Biochemist: The target is RNA 2',3'-cyclic phosphodiesterase from Rhodobacterales.

Target sequence: MRAFIAISLPAPVRQQLADLREALPFGRPVPEENLHLTLAFLDDQPESLLRDLHEQLSLIRAEPFELSLCGLGIFGGPKPRALFAEVEESEPLLSLHREVRRAARRVDLTLPRERFRPHVTLARLPGQLSPLRARQLQLYLENHIAAPLPGFRVEDFTLFHSILGRDGARHEELATYPLSRDPAEG

Starting nanobody, numbered sequentially: QVQLQESGGGLVQPGGSLRLSCAASGRNIGILFMSWFRQAPGKEREFVATADWDDGQAFYADSVQGRFTVSRDNAKNTVYLQMNSLKPEDTAVYYCAILAFGKEGTVKLYWGQGTQVTVSS

Predicted starting complex, target first:
């Protein structure tokens, strides 16, 4: 079962990001319903492992926090492959990411040791750009680099099943984990 | 940190020529595309030309096609804009821009500070 752990975006935020993406005249848009901030990619895992992981994720205690989008960027270095909205790092976000990775380790799931770069992927790009597409991308970035990006309060995170079909990926929620402050418990 | 410095602007008569230069500085940068934009007083910034850093393949705005030529010197991290058959309508501040990535692999758009080109009789 192909799975990942992510923060879902509120519908108004998803709509704003989808509108922002529509201004780019090429690439493959991420469907509005699939826009998310990935906390961990799990790849293909046995259902029994995901059940054990679910139990560990349910034990995570973290407070709700504000999440801000703060810029546009492109992943892929010499071969551009994704347009993304950058997420401002914050201690609550970094802490939640660490707790998710700890939960994975507790079920003997070893995740790649990569620097956490919080972002929301907006579109997939061809790895080789013609000068025409480079011009279009440059104009897009210029026109939108100063645009205000939305923020929202993170109140939960979700374990997703990713299903690959003929028309791209579909995401099913396996479980949602609310964030709560627990000042009365030790 | 990426820095761009344009040079070569000035005053020229209609029909004349100018050559603009843009030097990119910074450590551990990979340049993908270098471009020229311009902005006349009271107008929006407009595209002039872009070139692929590796093979020099270029694309031009219709208004400059056949008159302007972009080229680069990879060893100096420098792009050039040869402007021939200049018209008063070419009067603007000319900006260099690059699509580039740093050590982390994130591609971003960087801008220079501009150089003035004035075409008048």
């Amino acid at each position: 079962m192909r799975a990942f752990i992510a923060i879902s975006l509120p519908a108004p935020v998803r709509q704003q990001l989808a509108d922002l993406r529509e201004a780019l005249p090429f690439g493959r848009p991420v469907p509005e319903e699939n826009l998310h901030l990935t906390l961990a990619f799990l790849d293909d895992q046995p259902e029994s492992l995901l059940r054990d992981l679910h139990e560990q994720l349910s034990l995570i205690r973290a407070e709700p926090f504000e999440l801000s989008l703060c810029g546009l960027g492109i992943f892929g270095g010499p071969k551009p492959r994704a347009l993304f909205a950058e997420v401002e790092e914050s201690e609550p976000l970094l802490s939640l990411h660490r707790e998710v990775r700890r939960a994975a380790r507790r079920v003997d799931l070893t995740l790649p040791r990569e620097r956490f770069r919080p972002h929301v992927t907006l579109a997939r790009l061809p790895g080789q750009l013609s000068p025409l597409r480079a011009r279009q991308l440059q104009l897009y970035l210029e026109n939108h680099i100063a645009a205000p990006l939305p923020g929202f309060r993170v109140e939960d995170f979700t374990l997703f099943h990713s299903i690959l079909g003929r028309d791209g990926a579909r995401h099913e929620e396996l479980a949602t984990y609310p964030l709560s402050r627990d000042p009365a418990e030790g | 940190q990426v820095q761009l410095q344009e040079s070569g602007g000035g005053l020229v008569q209609p029909g004349g020529s100018l050559r603009l230069s843009c030097a990119a500085s910074g450590r551990n940068i990979g340049i993908l595309f270098m471009s020229w934009f311009r902005q006349a007083p009271g107008k929006e910034r407009e595209f002039v030309a872009t070139a692929d850093w590796d093979d020099g393949q270029a694309f031009y705005a219709d208004s400059v096609q056949g008159r302007f030529t972009v080229s680069r010197d990879n060893a100096k991290n420098t792009v050039y804009l040869q402007m021939n058959s200049l018209k008063p309508e070419d009067t603007a501040v000319y900006y260099c821009a690059i699509l580039a990535f740093g050590k982390e692999g994130t591609v971003k758009l960087y801008w220079g500070q501009g150089t003035q080109v004035t075409v008048s009789s």

Structural biologist: All the structures and binding outcomes here come from computation, not measurement.

Biochemist: What does E104R+T106R do in the nanobody's CDR3?

Structural biologist: E104 starts with a salt bridge to target R115 and a backbone hydrogen bond to target R117. T106 rests against target F84 and also hydrogen-bonds to R117. The mutant is predicted to strengthen binding greatly and becomes the running best. The pose shifts: R104 pairs with target E89, despite the like charge of R115 nearby. R106 forms a salt bridge with target E86, lies against G71 and hydrogen-bonds to the C70 backbone. Pairing with those glutamates probably helps, though neither swap can be credited alone.

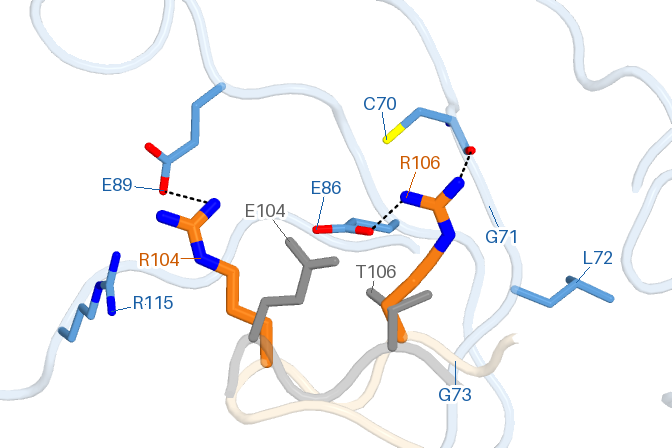
E104R+T106R near target E86, E89 and R115, with the old binder overlaid on the new pose, old side chains gray, new ones orange and target residues blue. Each close-up shows one of several predicted models, with close polar atoms joined by dashes; the text counts only contacts that most of the models share.

Biochemist: How about D52V in CDR2?

Structural biologist: D52 only grazes target A134. This swap is predicted to stabilize the complex substantially and is carried forward. Valine makes the same faint contact, so the contacts don't explain the gain. Perhaps it avoids the cost of partly burying a charge beside a nonpolar residue.

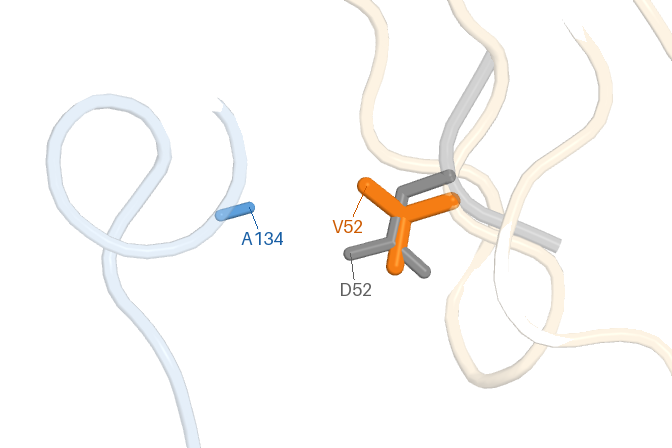
D52V beside target A134.

Biochemist: And V107A in CDR3?

Structural biologist: V107 makes a backbone-to-backbone hydrogen bond with target L72 and nestles against G73, I74 and I145. The mutant is far inferior to the running best by the score. Alanine keeps the hydrogen bond but loses all that packing, suggesting that this hydrophobic patch needs more than a methyl group.

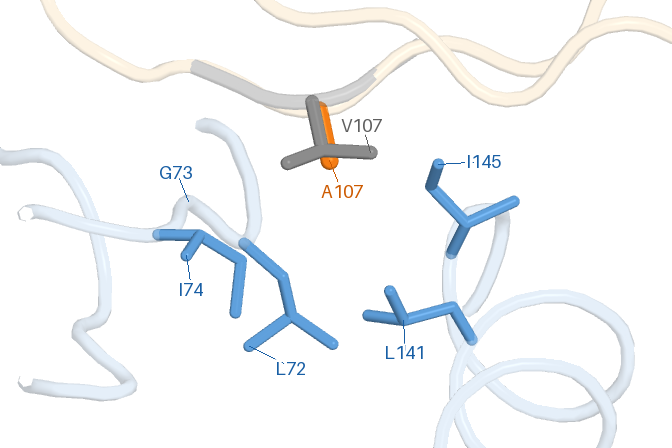
V107A among target L72, G73, I74 and I145.

Biochemist: What happens with F33L in CDR1?

Structural biologist: F33 lies against A134, L137 and Q138 on a target helix. The swap is predicted to weaken binding and is dropped. Leucine still reaches A134 and Q138 but misses L137, and the nanobody's T50 loses its packing against Q138. The broad ring probably covers this helix face better.

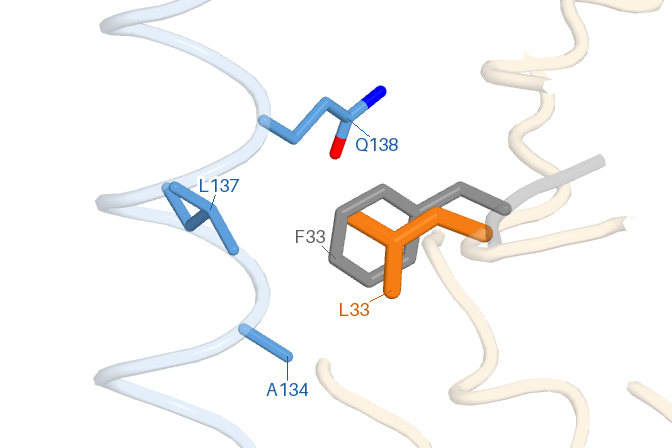
F33L facing target A134, L137 and Q138.

Biochemist: What about G30Y+K103D?

Structural biologist: G30 in CDR1 has no consistent contact with the target, and K103 in CDR3 just brushes target R117. Together the swaps are expected to hurt, so neither stays. Y30 finds no partner, while D103 gains a backbone hydrogen bond to R117. The contacts don't account for the decline, and either swap could be responsible.

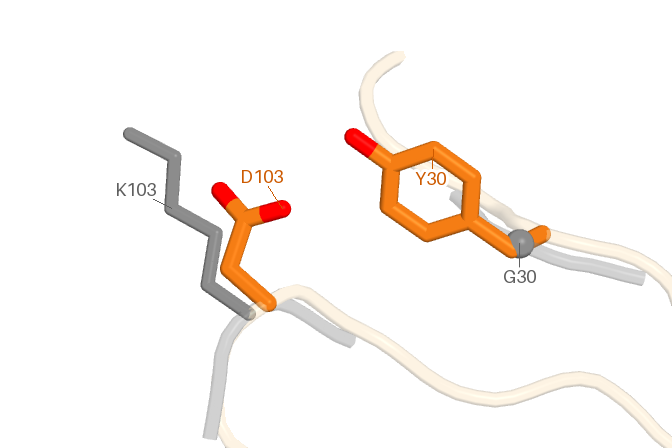
The G30Y+K103D swaps, with no target residue close enough to be drawn.

Biochemist: How does L109Q fare in CDR3?

Structural biologist: In the running best, L109 has only a glancing contact with target I145. Predicted binding is essentially unchanged, and leucine stays. Glutamine skims target E142 and I145, so this position seems peripheral enough to accept a polar side chain.

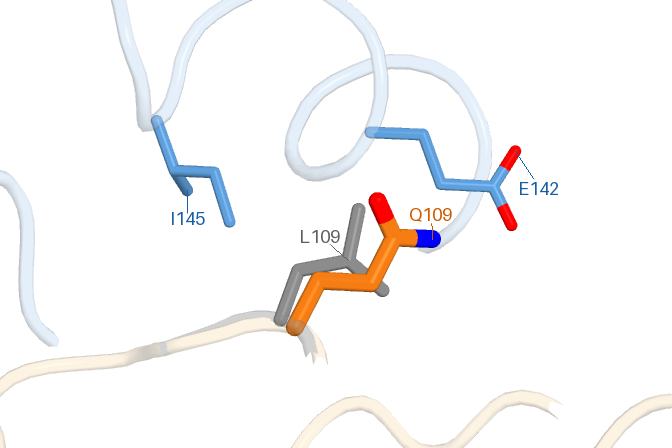
L109Q near target E142 and I145.

Biochemist: And Q57I in CDR2?

Structural biologist: Q57 hydrogen-bonds to the backbone of target L129 and leans on P131. The mutant is level with the running best by the score and is not adopted. Isoleucine keeps the P131 contact without the hydrogen bond, which suggests that the bond brings little net benefit.

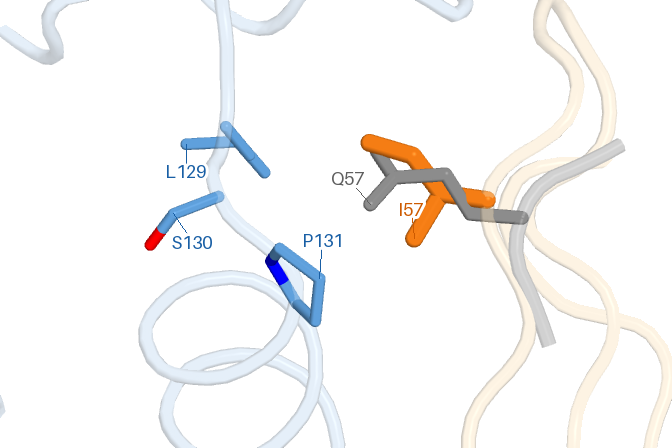
Q57I beside target L129, S130 and P131.

Biochemist: What does F59Q do in the same loop?

Structural biologist: F59 spreads across target A134, R135 and Q138. The swap is predicted to destabilize the complex, so phenylalanine stays. Glutamine touches target P131 and R135 but lets go of A134 and Q138. A flexible polar chain probably covers the helix less well than a flat ring.

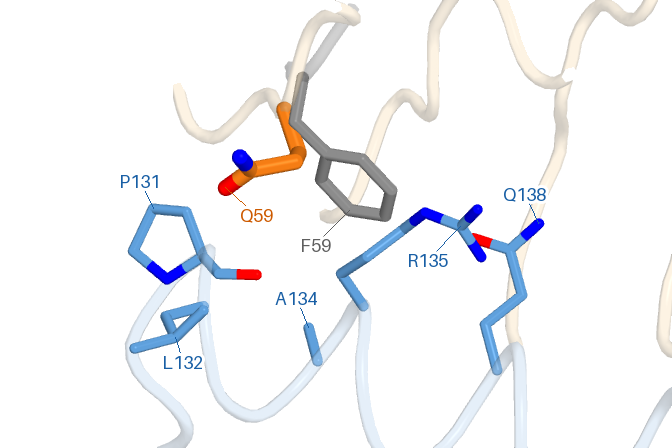
F59Q near target P131, A134, R135 and Q138.

Biochemist: How about G105L in CDR3?

Structural biologist: G105 shares a main-chain hydrogen bond with I74 on a target strand. This swap is expected to hurt and is set aside. Leucine preserves the bond and even adds contacts with target F75 and F84, so lost contacts are not the explanation. The loop may need glycine's backbone freedom, or the extra bulk may crowd it.

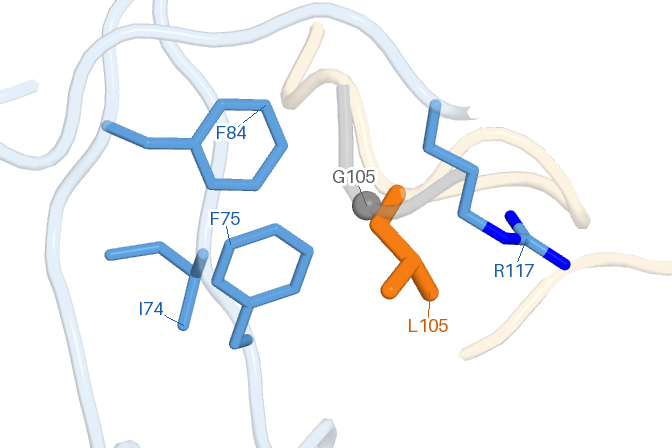
G105L beside target I74, F75 and F84.

Biochemist: What about D54S in CDR2?

Structural biologist: D54 sits against P78 and K79 in a target loop, forming a salt bridge with the lysine. The swap is expected to make little difference, and the running best keeps aspartate. Serine retains only the P78 contact. The salt bridge therefore looks dispensable, perhaps because water competes for both charges.

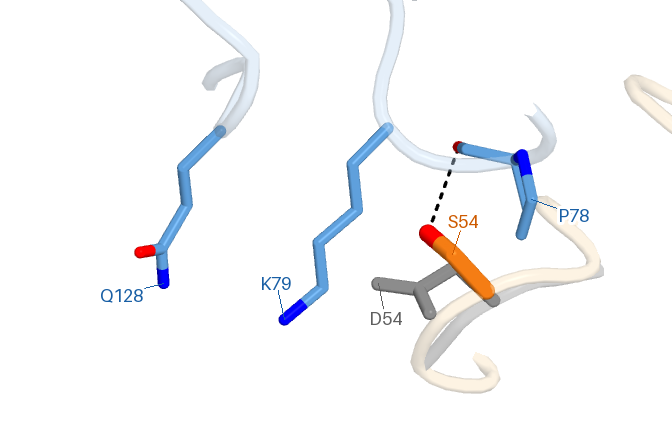
D54S near target P78 and K79.

Biochemist: And G30Y+M34P, both in CDR1?

Structural biologist: Neither G30 nor M34 makes lasting contact with the target. The mutant is predicted to weaken binding sharply and is discarded. Y30 now reaches target P78, P34 stays out of the interface, and the nanobody's F59 loses target A134. Proline lacks a backbone NH and could distort the stretch carrying the nanobody's F33 and S35. That is tentative, because G30Y appears in two losing pairs and neither isolates it.

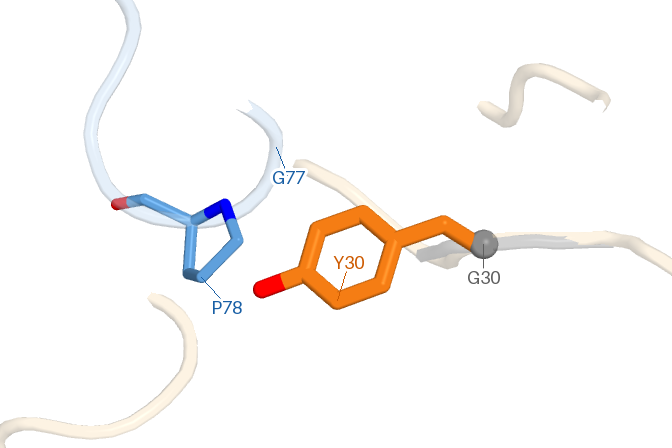
G30Y near target G77 and P78.

Biochemist: What comes of F59W?

Structural biologist: Here again, the nanobody's F59 covers target A134, R135 and Q138. The predicted stability of the complex hardly moves, so phenylalanine remains. Tryptophan keeps all those contacts and adds a hydrogen bond to Q138. Taken with F59Q, this suggests that aromatic coverage matters more than hydrogen-bonding ability here.

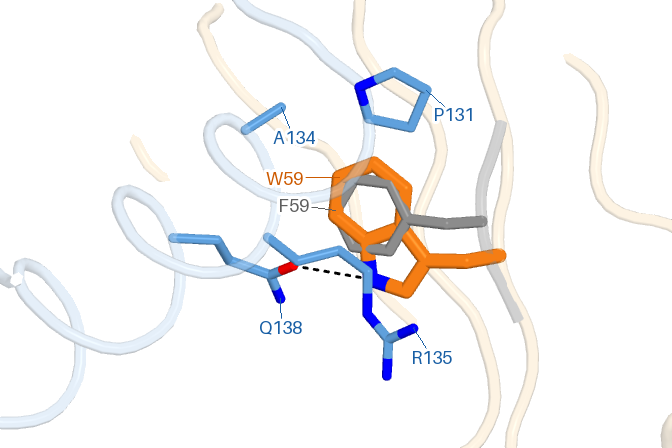
F59W against target A134, R135 and Q138.

Biochemist: How does L32W+L99Q do?

Structural biologist: L32 in CDR1 contacts target I74, and L99 in CDR3 rests on target Q138 and L141. The pair is predicted to destabilize the complex severely and is not kept. W32 extends across target I74, P78, L137 and L141. Q99 still touches Q138 and hydrogen-bonds to its backbone, but loses L141. Meanwhile the nanobody's F33 loses target L137, and its T50 loses both packing and a hydrogen bond with Q138. Tryptophan may displace its neighbors, or glutamine may be too polar for this spot; their effects can't be separated.

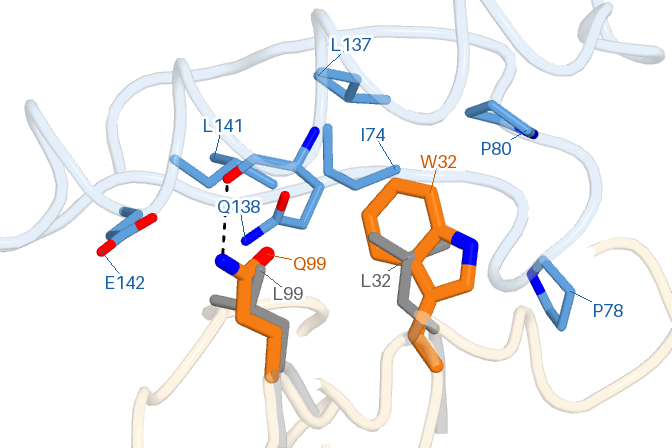
L32W+L99Q among target I74, P78, L137, Q138 and L141.

Biochemist: What about Q57S?

Structural biologist: The running best still has Q57 touching target P131 and hydrogen-bonding to the L129 backbone. This mutant is superior by the score and becomes the new running best. Serine has no persistent target contact, and the nanobody's F37 loses its contact with target E142, so the contacts don't explain the improvement. Since isoleucine makes no difference, smaller size may be the advantage, perhaps letting CDR2 settle more easily.

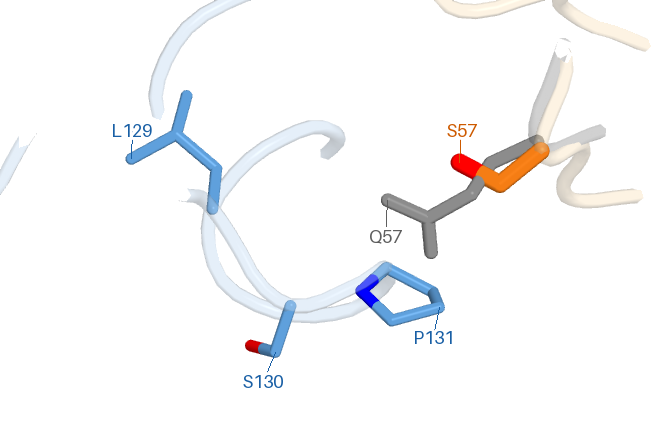
Q57S near target L129, S130 and P131.

Biochemist: And A58M next door?

Structural biologist: A58 makes only slight contact with target P131. The swap is predicted to weaken binding, so alanine stays. Methionine makes no stable target contact, while the nanobody's L32 loses target P80 and its F37 regains target E142. These shifts give no clear cause, though the longer side chain might disturb CDR2.

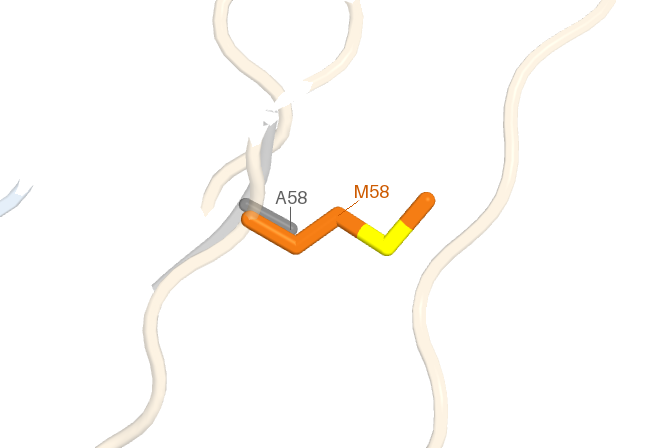
The A58M swap, with no target residue close enough to be drawn.

Biochemist: Which design comes out best overall?

Structural biologist: The one carrying D52V+Q57S+E104R+T106R. It is predicted to bind far more strongly than the starting nanobody, and its interface is modelled with confidence.

Final sequence: QVQLQESGGGLVQPGGSLRLSCAASGRNIGILFMSWFRQAPGKEREFVATAVWDDGSAFYADSVQGRFTVSRDNAKNTVYLQMNSLKPEDTAVYYCAILAFGKRGRVKLYWGQGTQVTVSS

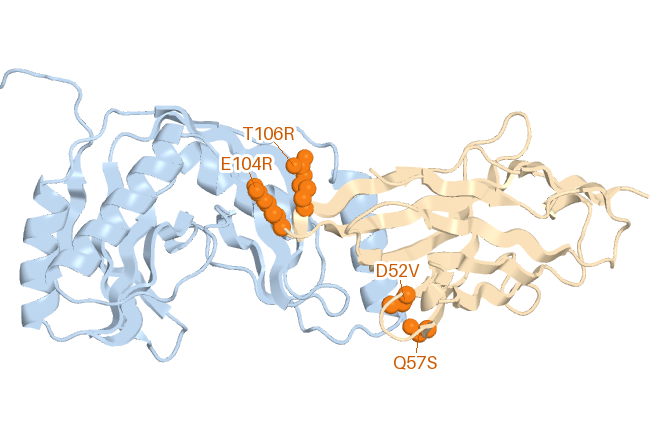
The whole final complex, with the target pale blue, the binder pale orange and the side chains that differ from the start as orange spheres.

Biochemist: So what does this target want from a binder?

Structural biologist: Along the target's strand, the predictions favor backbone pairing from the nanobody's G105 and V107 to I74 and L72. Position 105 does better as glycine, and 107 with a branched hydrophobic side chain that reaches target I145. Arginines at 104 and 106, facing target E89 and E86, are favored as a pair.

On the target helix spanning A134 to L141, the predictions favor aromatic rings at nanobody positions 33 and 59. The nanobody's S35 and T50 hydrogen-bond to target Q138, while its L32, L99 and F101 supply nonpolar contacts around target I74, P78 and L141, though none of these is changed alone. In CDR2, valine is preferred to aspartate at 52, and small residues are preferred at 57 and 58. Positions 54 and 109 tolerate the polar, uncharged replacements tried.

The predictions argue against shrinking 107, removing the ring at 33 or 59, and adding bulk at 58 or 105. They also disfavor the combinations L32W+L99Q, G30Y+M34P and G30Y+K103D. An extra contact or hydrogen bond does not by itself mean better predicted binding.